# Mutating a helical minibinder against VapC9

The target was a VapC9 PIN-like domain-containing protein from Thermoproteaceae. Its binding site combined a helix, a neighbouring strand and the surrounding loops, and the binder was a helical protein of 68 residues.

Target sequence: MRRRARKRWGSLDVELSPDSPANYPCLYVDAFSVAGALSDREELFRGLAESGLDATLVIDAWEEAHLPLARRYLELCAKWGLKCVLSERRPAEEYAVELACRDGCAVVTRDYDALRRALELNCNAPVLLFRGGRTYRARALGRS

Starting binder: MSGREARLFNVRVQLAIVEFYERAFRGEEITDGDIEEAARRVVREFAGDDPELIRAVAETIREAMRRL

Modelled complex:
Amino acid sequence: MRRRARKRWGSLDVELSPDSPANYPCLYVDAFSVAGALSDREELFRGLAESGLDATLVIDAWEEAHLPLARRYLELCAKWGLKCVLSERRPAEEYAVELACRDGCAVVTRDYDALRRALELNCNAPVLLFRGGRTYRARALGRS
Amino acid sequence: MSGREARLFNVRVQLAIVEFYERAFRGEEITDGDIEEAARRVVREFAGDDPELIRAVAETIREAMRRL
């Protein structure tokens, strides 16, 4: 195991350690957050389709401004044969955490708010932060 | 229905929801009849005129509209 890094996010101390989505039985992926970090957004969809991972894309649709991109991402899910769900009342990273808690899955996102949501739900769903093309398991320090 | 076909069906239901959201944001009135027609159109593409599936899809769309 490589050396762990600590980050502060708001009032939380967060430990990041390298980890792989392949270590988890299923994933909920924050589509806007992760695809938005890629120069070619389709690469997320193609990559998940080719990976064999059990992944579901969670797509922001809770504001009018989201709808054009949400439509595009739904079409990409159809093109690549991927599972997907709209997040209609809340940000995709929050809904992804709720679904992961329900199903025993991990969350893939760039947004530290997923970790706060998991803490609010008293849920130990793994949160994998996507940064620089890699994923890191994020843990809040100071909660036992 | 195959797993890939089921995922495509789900996408078509969700595209219908996005279209209704766009109409709602424009201030259009959306009726139960509009929703049932959309559900029938989606279901026909995949499973003909299965009345139980049409009802299930229409309820899914109604539920999504209530969440808006």

The binder's first helix lay across target Leu67, Leu74 and Leu86, with target Glu64, Arg71 and Glu88 nearby. All structures and binding effects below were computed, so however believable, they remain predictions rather than measurements.

Each step mutated the reference, meaning the best design so far. Mutated residues always belong to the binder, and the partners they touch belong to the target.

## Step 1: Phe25Tyr/Ala64Leu

Phe25, in the first helix, rested against target Glu64 and Leu67, while Ala64, in the third, only grazed Glu88. Predicted affinity was about the same, so the starting design remained the reference. Tyrosine kept the ring's contacts and added Glu63, and Leu64 still hardly reached Glu88. Little had changed chemically at the interface.

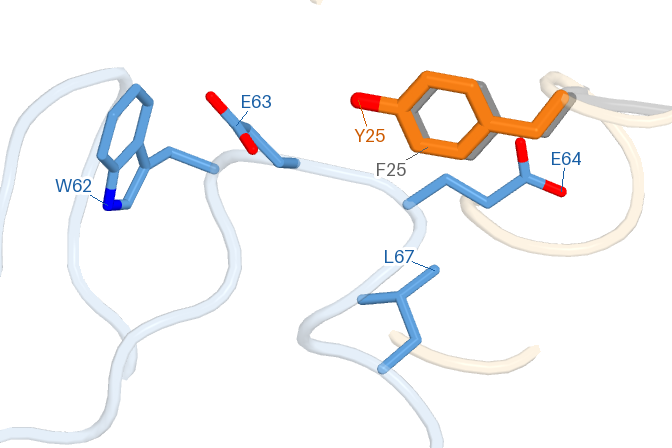
Phe25Tyr beside target Glu63, Glu64 and Leu67, with the old side chain in gray, the new one in orange and target residues in blue. The close-ups each come from a single predicted structure, whose polar contacts are dashed; the discussion ignores those that don't recur across predictions.

## Step 2: Phe25Asn/Ala64Ile

The same ring on target Glu64 and Leu67 became a small amide, and peripheral Ala64 became isoleucine. This variant was predicted to bind far worse. Asn25 touched only Glu64, and Ile64 stayed marginal. Uncovering hydrophobic Leu67 was the likeliest cost, although binder Val18 gained contact with Arg71.

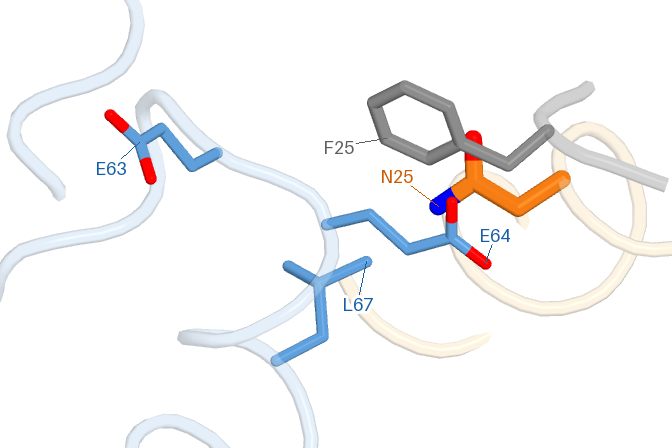
Phe25Asn with target Glu63, Glu64 and Leu67.

## Step 3: Phe25Tyr/Arg66Ala

Phe25, on target Glu64 and Leu67, again became tyrosine, now alongside a mutation of third-helix Arg66, which had no stable partner. Predicted affinity was higher, and the pair became the reference. Tyr25 kept both contacts and Ala66 made none, so the contacts did not explain the gain. Neither mutation was tested alone.

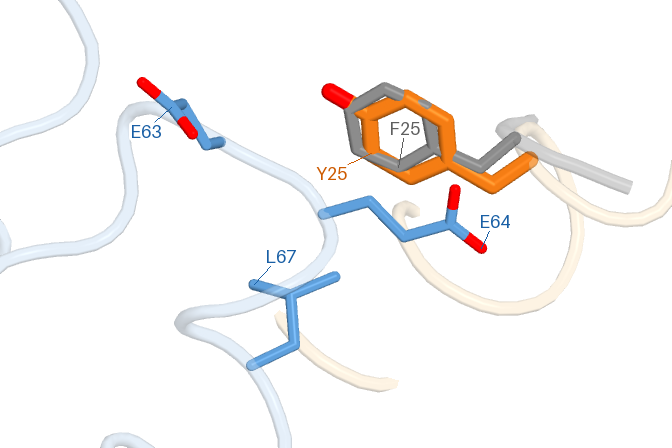
Phe25Tyr near target Glu63, Glu64 and Leu67.

## Step 4: Leu15Met/Asp34Glu

Leu15 lay against Arg71 and Leu74 on the target helix, while Asp34, in the binder's second helix, had no lasting contact. The variant was expected to be a weaker binder and was dropped. Met15 kept Leu74 but lost Arg71, and Glu34 stayed off the interface. Flexible methionine may have filled the space less snugly than leucine.

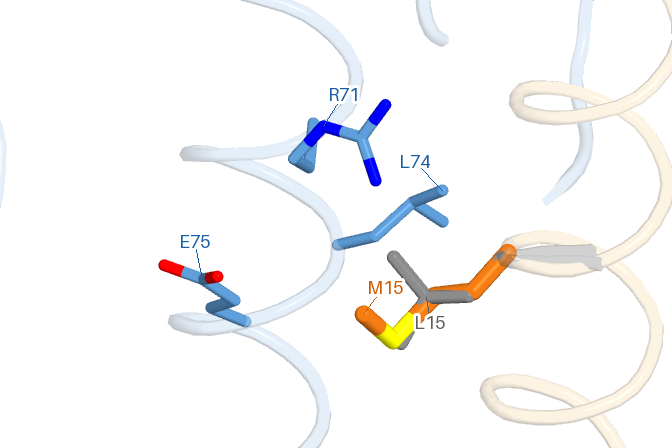
Leu15Met with target Arg71, Leu74 and Glu75.

## Step 5: Glu19Asp/Val57Ala

Glu19 only brushed target Arg71, and third-helix Val57 had no consistent partner. The result was predicted to bind better and became the reference. Asp19 formed a salt bridge with Arg71, and binder Arg67 gained a backbone hydrogen bond with target Arg89. The shorter acid plausibly placed its charge better, though Ala57 could have contributed without touching the target.

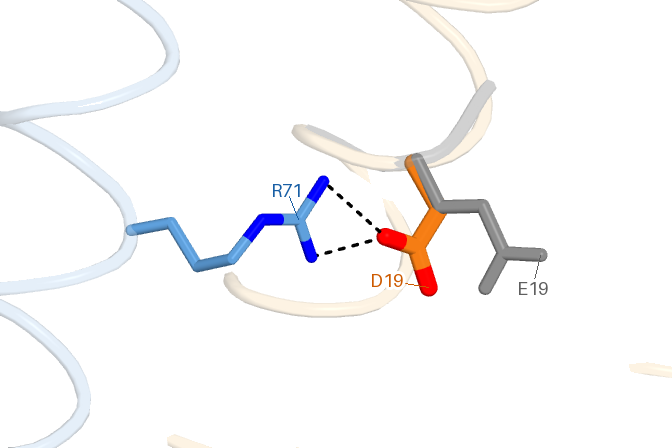
Glu19Asp and target Arg71.

## Step 6: Leu15Gly

This removed the side chain that lay against target Arg71 and Leu74. Predicted affinity was lower, and leucine stayed. Gly15 scarcely reached either residue, so the variant probably paid for lost hydrophobic burial, and perhaps for glycine's tendency to loosen helices.

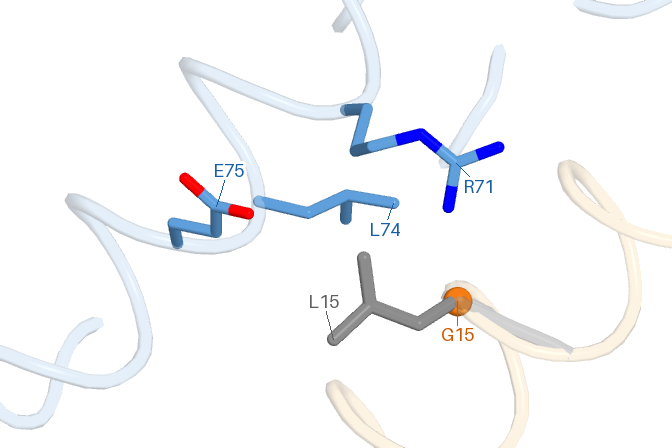
Leu15Gly beside target Arg71, Leu74 and Glu75.

## Step 7: Arg4Met/Leu15Phe

Arg4 skimmed target Lys79, Trp80 and Gly81, and Leu15 contacted Arg71 and Leu74. A much weaker binder was expected from this pair. Met4 settled on Gly81 and Phe15 added Glu75, but binder Gln14 lost its hydrogen bonds to the target strand and Val18 lost Arg71. The bulky ring may have displaced the helix, though Met4 could share the blame.

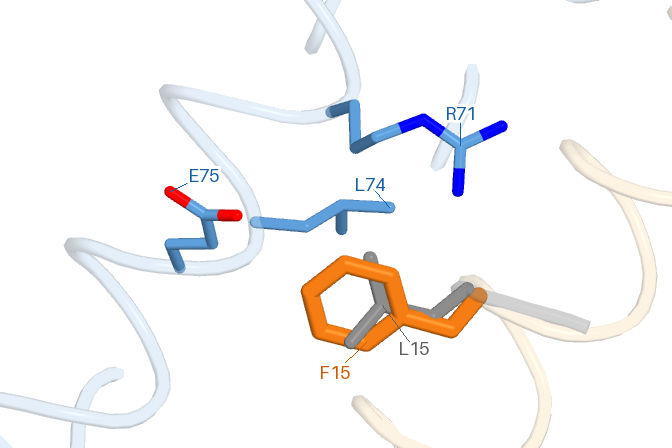
Leu15Phe with target Arg71, Leu74 and Glu75.

## Step 8: Tyr25Leu

The ring resting on target Glu64 and Leu67 became an aliphatic side chain. Predicted affinity was far lower, so tyrosine was retained. Like asparagine earlier, Leu25 touched only Glu64. Hydrophobicity alone seemed insufficient, with an aromatic ring's reach and breadth apparently needed to cover Leu67.

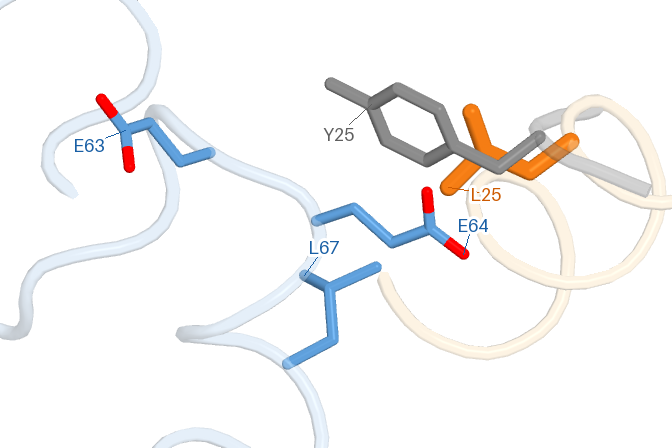
Tyr25Leu near target Glu63, Glu64 and Leu67.

## Step 9: Gln14Ala

Gln14 sat against target Leu74 and Leu86 and hydrogen-bonded to the backbone of Cys84 and Leu86. The alanine variant was predicted to bind better and became the reference.

Ala14 still touched both leucines, but glutamine's hydrogen bonds were gone, as were those from binder Asn10 to Cys84 and binder Arg67 to Arg89. A small, helix-favouring side chain may have seated better on this hydrophobic patch. Burying an amide means stripping away its water, a cost that hydrogen bonds do not always repay.

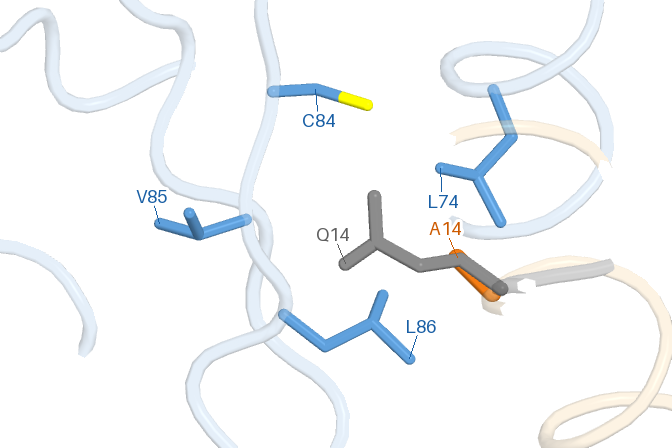
Gln14Ala with target Leu74, Cys84, Val85 and Leu86.

## Step 10: Leu15Asn/Glu22Tyr

Leu15 contacted target Arg71 and Leu74, while Glu22 leaned on Leu67 and formed a salt bridge with Arg71. This variant was expected to be a far weaker binder. It could not be placed reliably on the target, so its contacts were unknown. Giving up a hydrophobic contact and a charge pair together was a plausible cause.

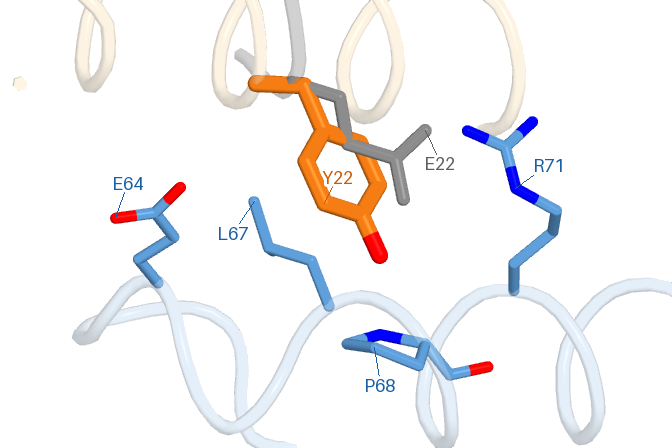
Glu22Tyr beside target Glu64, Leu67, Pro68 and Arg71.

## Step 11: Val18Leu

Val18 sat mid-interface against target Leu67 and Arg71. With leucine there, predicted affinity was lower, and the reference stood. Leu18 kept Arg71 and reached Ala70, Leu74 and Leu86, but left Leu67. The longer side chain seemed to point elsewhere, and its extra neighbours did not amount to a better fit.

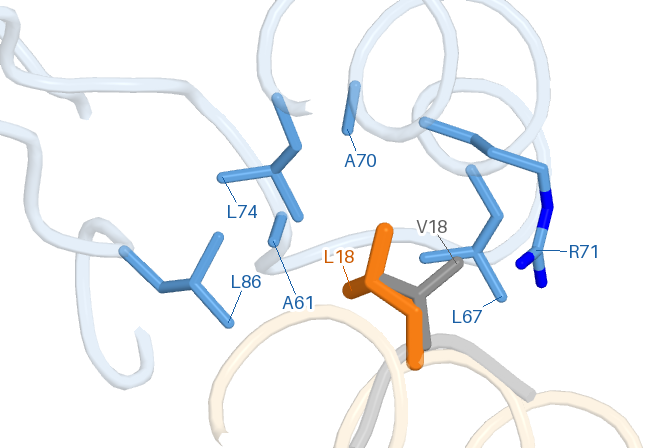
Val18Leu among target Ala61, Leu67, Ala70, Arg71, Leu74 and Leu86.

## Step 12: Ala14Gln/Tyr25Phe

Both positions reverted to their starting residues, replacing Ala14 on target Leu74 and Leu86, and Tyr25 on Glu64 and Leu67. The variant was predicted to bind much worse. Both new residues kept those partners, but Gln14 did not regain its backbone hydrogen bonds. An unsatisfied amide among leucines would fit step 9, although losing the tyrosine hydroxyl may also have mattered.

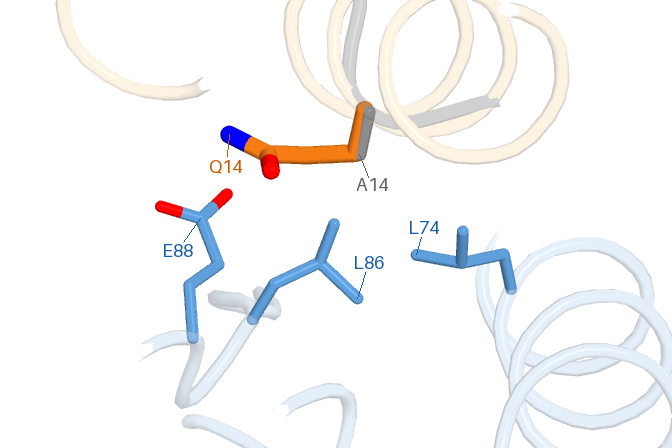
Ala14Gln with target Leu74, Leu86 and Glu88.

## Step 13: Val11Ile/Asp19Gln

Val11 nestled among target Leu74, Cys77, Ala78 and Cys84, and Asp19 paired with Arg71. The pair gave a lower predicted affinity and was dropped. Ile11 kept the same neighbours, but neutral Gln19 had no stable contact, and binder Val18 lost Arg71. The missing salt bridge was the clearest suspect, though crowding by isoleucine was not excluded.

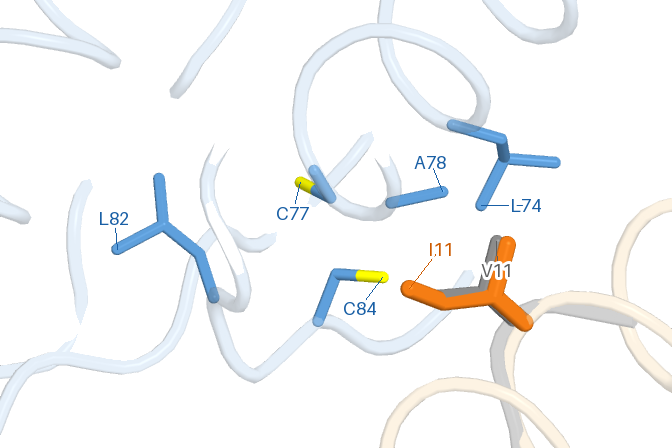
Val11Ile among target Leu74, Cys77, Ala78, Leu82 and Cys84.

## Step 14: Leu15Phe

Leu15, on target Arg71 and Leu74, became phenylalanine again, this time alone. The design was expected to be a weaker binder, so leucine remained. Phe15 kept both partners and added Glu75. Since smaller, more flexible and bulkier replacements had all fallen short, leucine's particular shape probably suited this spot.

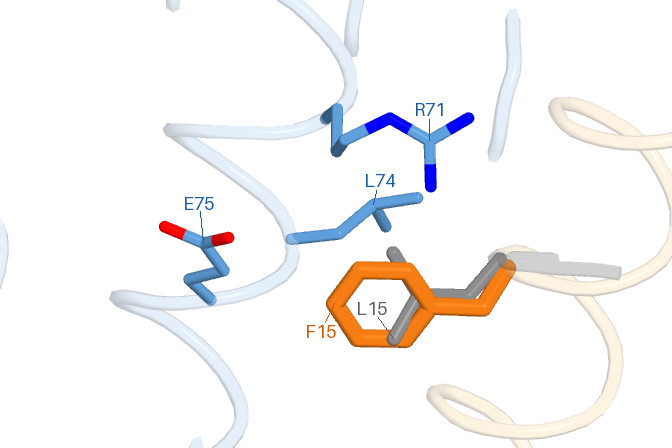
Leu15Phe beside target Arg71, Leu74 and Glu75.

## Step 15: Arg4Tyr/Glu22Tyr

Arg4 lightly touched the target from Ala78 to Gly81, and Glu22 contacted Leu67 while pairing with Arg71. Predicted affinity was much lower. Tyr4 rested on Gly81, and Tyr22 lay against Leu67 and Pro68 with no salt bridge. The added packing probably could not replace the charge pair, though the effect of Tyr4 was not separated out.

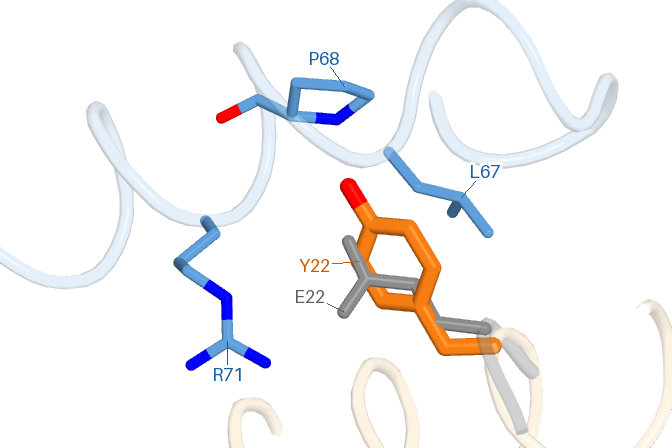
Glu22Tyr with target Leu67, Pro68 and Arg71.

## Step 16: Glu22Trp

Here only Glu22, the neighbour of target Leu67 and charge partner of Arg71, was mutated. The variant was predicted to bind far worse, and no trustworthy bound arrangement emerged. Together with both tyrosine variants, this suggested that position 22 needed its negative charge, tolerated large rings poorly, or both.

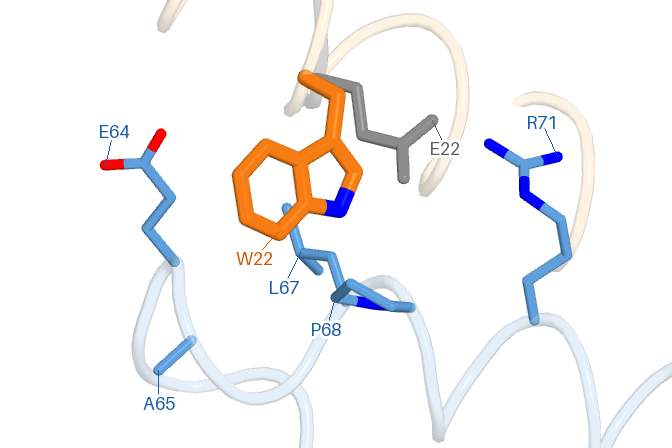
Glu22Trp, overlaid on the reference's pose, with target Glu64, Ala65, Leu67, Pro68 and Arg71.

## Step 17: Val18Ala

Val18, against target Leu67 and Arg71, was trimmed to a methyl group. A much weaker binder was expected. Ala18 only grazed those residues and Leu86, and the surroundings shifted. Binder Ala14 lost Leu86, Tyr21 moved from Leu67 to Ala61, and Glu22 approached the like-charged target Glu64. Given the leucine result too, valine seemed the size that best kept the helix seated.

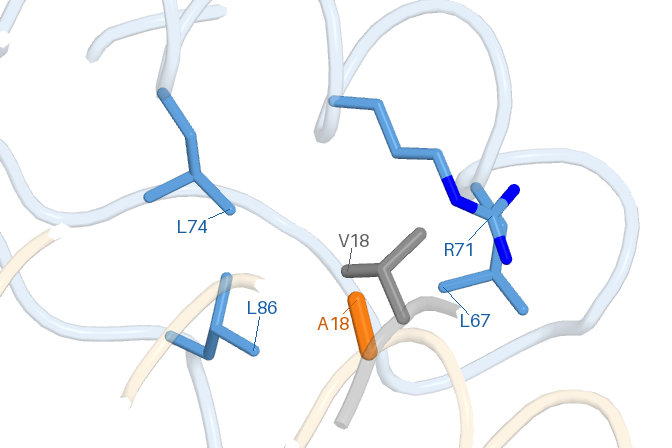
Val18Ala with target Leu67, Arg71, Leu74 and Leu86.

## Step 18: Ala14Val/Tyr21Gln

Ala14 touched target Leu74 and Leu86, and Tyr21 lay on Leu67. Predicted affinity was far lower for the pair. Val14 kept both leucines, Gln21 traded Leu67 for a hydrogen bond to Glu88, and binder Ile17 lost Leu86. Either uncovering Leu67 or wedging a branched residue into position 14 could have caused the drop.

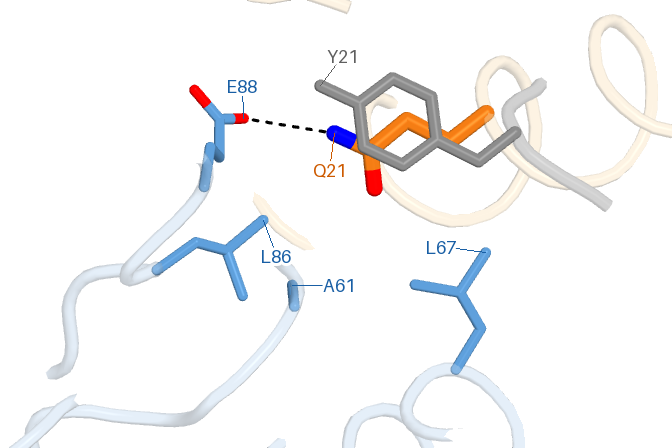
Tyr21Gln near target Ala61, Leu67, Leu86 and Glu88.

## Step 19: Ile17Leu/Tyr25Arg

Ile17 rested on target Leu86, and Tyr25 on Glu64 and Leu67. This variant was predicted to bind worse and was dropped. Leu17 only brushed Leu86 and Glu88, while binder Tyr21 gained a hydrogen bond to Glu88. Arg25 lay against Glu63 and Glu64 without forming a salt bridge and left Leu67. Poorer coverage of both target leucines was the likely cost.

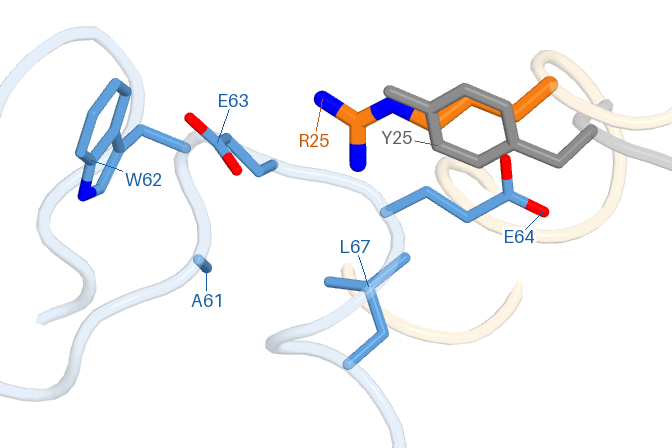
Tyr25Arg with target Ala61, Trp62, Glu63, Glu64 and Leu67.

## The final design and what the target wants

The best design came from step 9 and carried Gln14Ala/Glu19Asp/Phe25Tyr/Val57Ala/Arg66Ala. It was predicted to bind far better than the start, with a confidently modelled interface.

Final binder: MSGREARLFNVRVALAIVDFYERAYRGEEITDGDIEEAARRVVREFAGDDPELIRAAAETIREAMARL

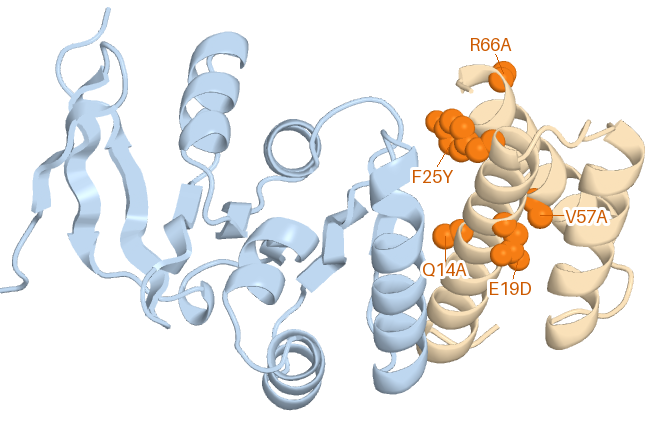
The final complex, with the target in pale blue, the binder in pale orange and side chains that differ from the start as orange spheres.

The predictions favoured a first helix with closely fitted hydrophobic side chains over target Leu67, Leu74 and Leu86. The clearest preferences were small Ala14, medium Leu15, compact Val18 and an aromatic residue at 25, with tyrosine in the best design. Val11, Ile17 and Tyr21 completed that face, though they were only mutated in pairs. Beside it, the predictions favoured the acids Asp19 and Glu22, both paired with target Arg71. Binder Arg7 and Leu8 also contacted the end of the target helix and the following loop, but were never varied.

The changes to avoid, going by these predictions, were uncovering target Leu67, replacing the acids with neutral or bulky residues, and resizing positions 15 and 18. Extra contacts or hydrogen bonds did not guarantee higher predicted affinity, and a snug hydrophobic fit with well-placed charges appeared to matter more.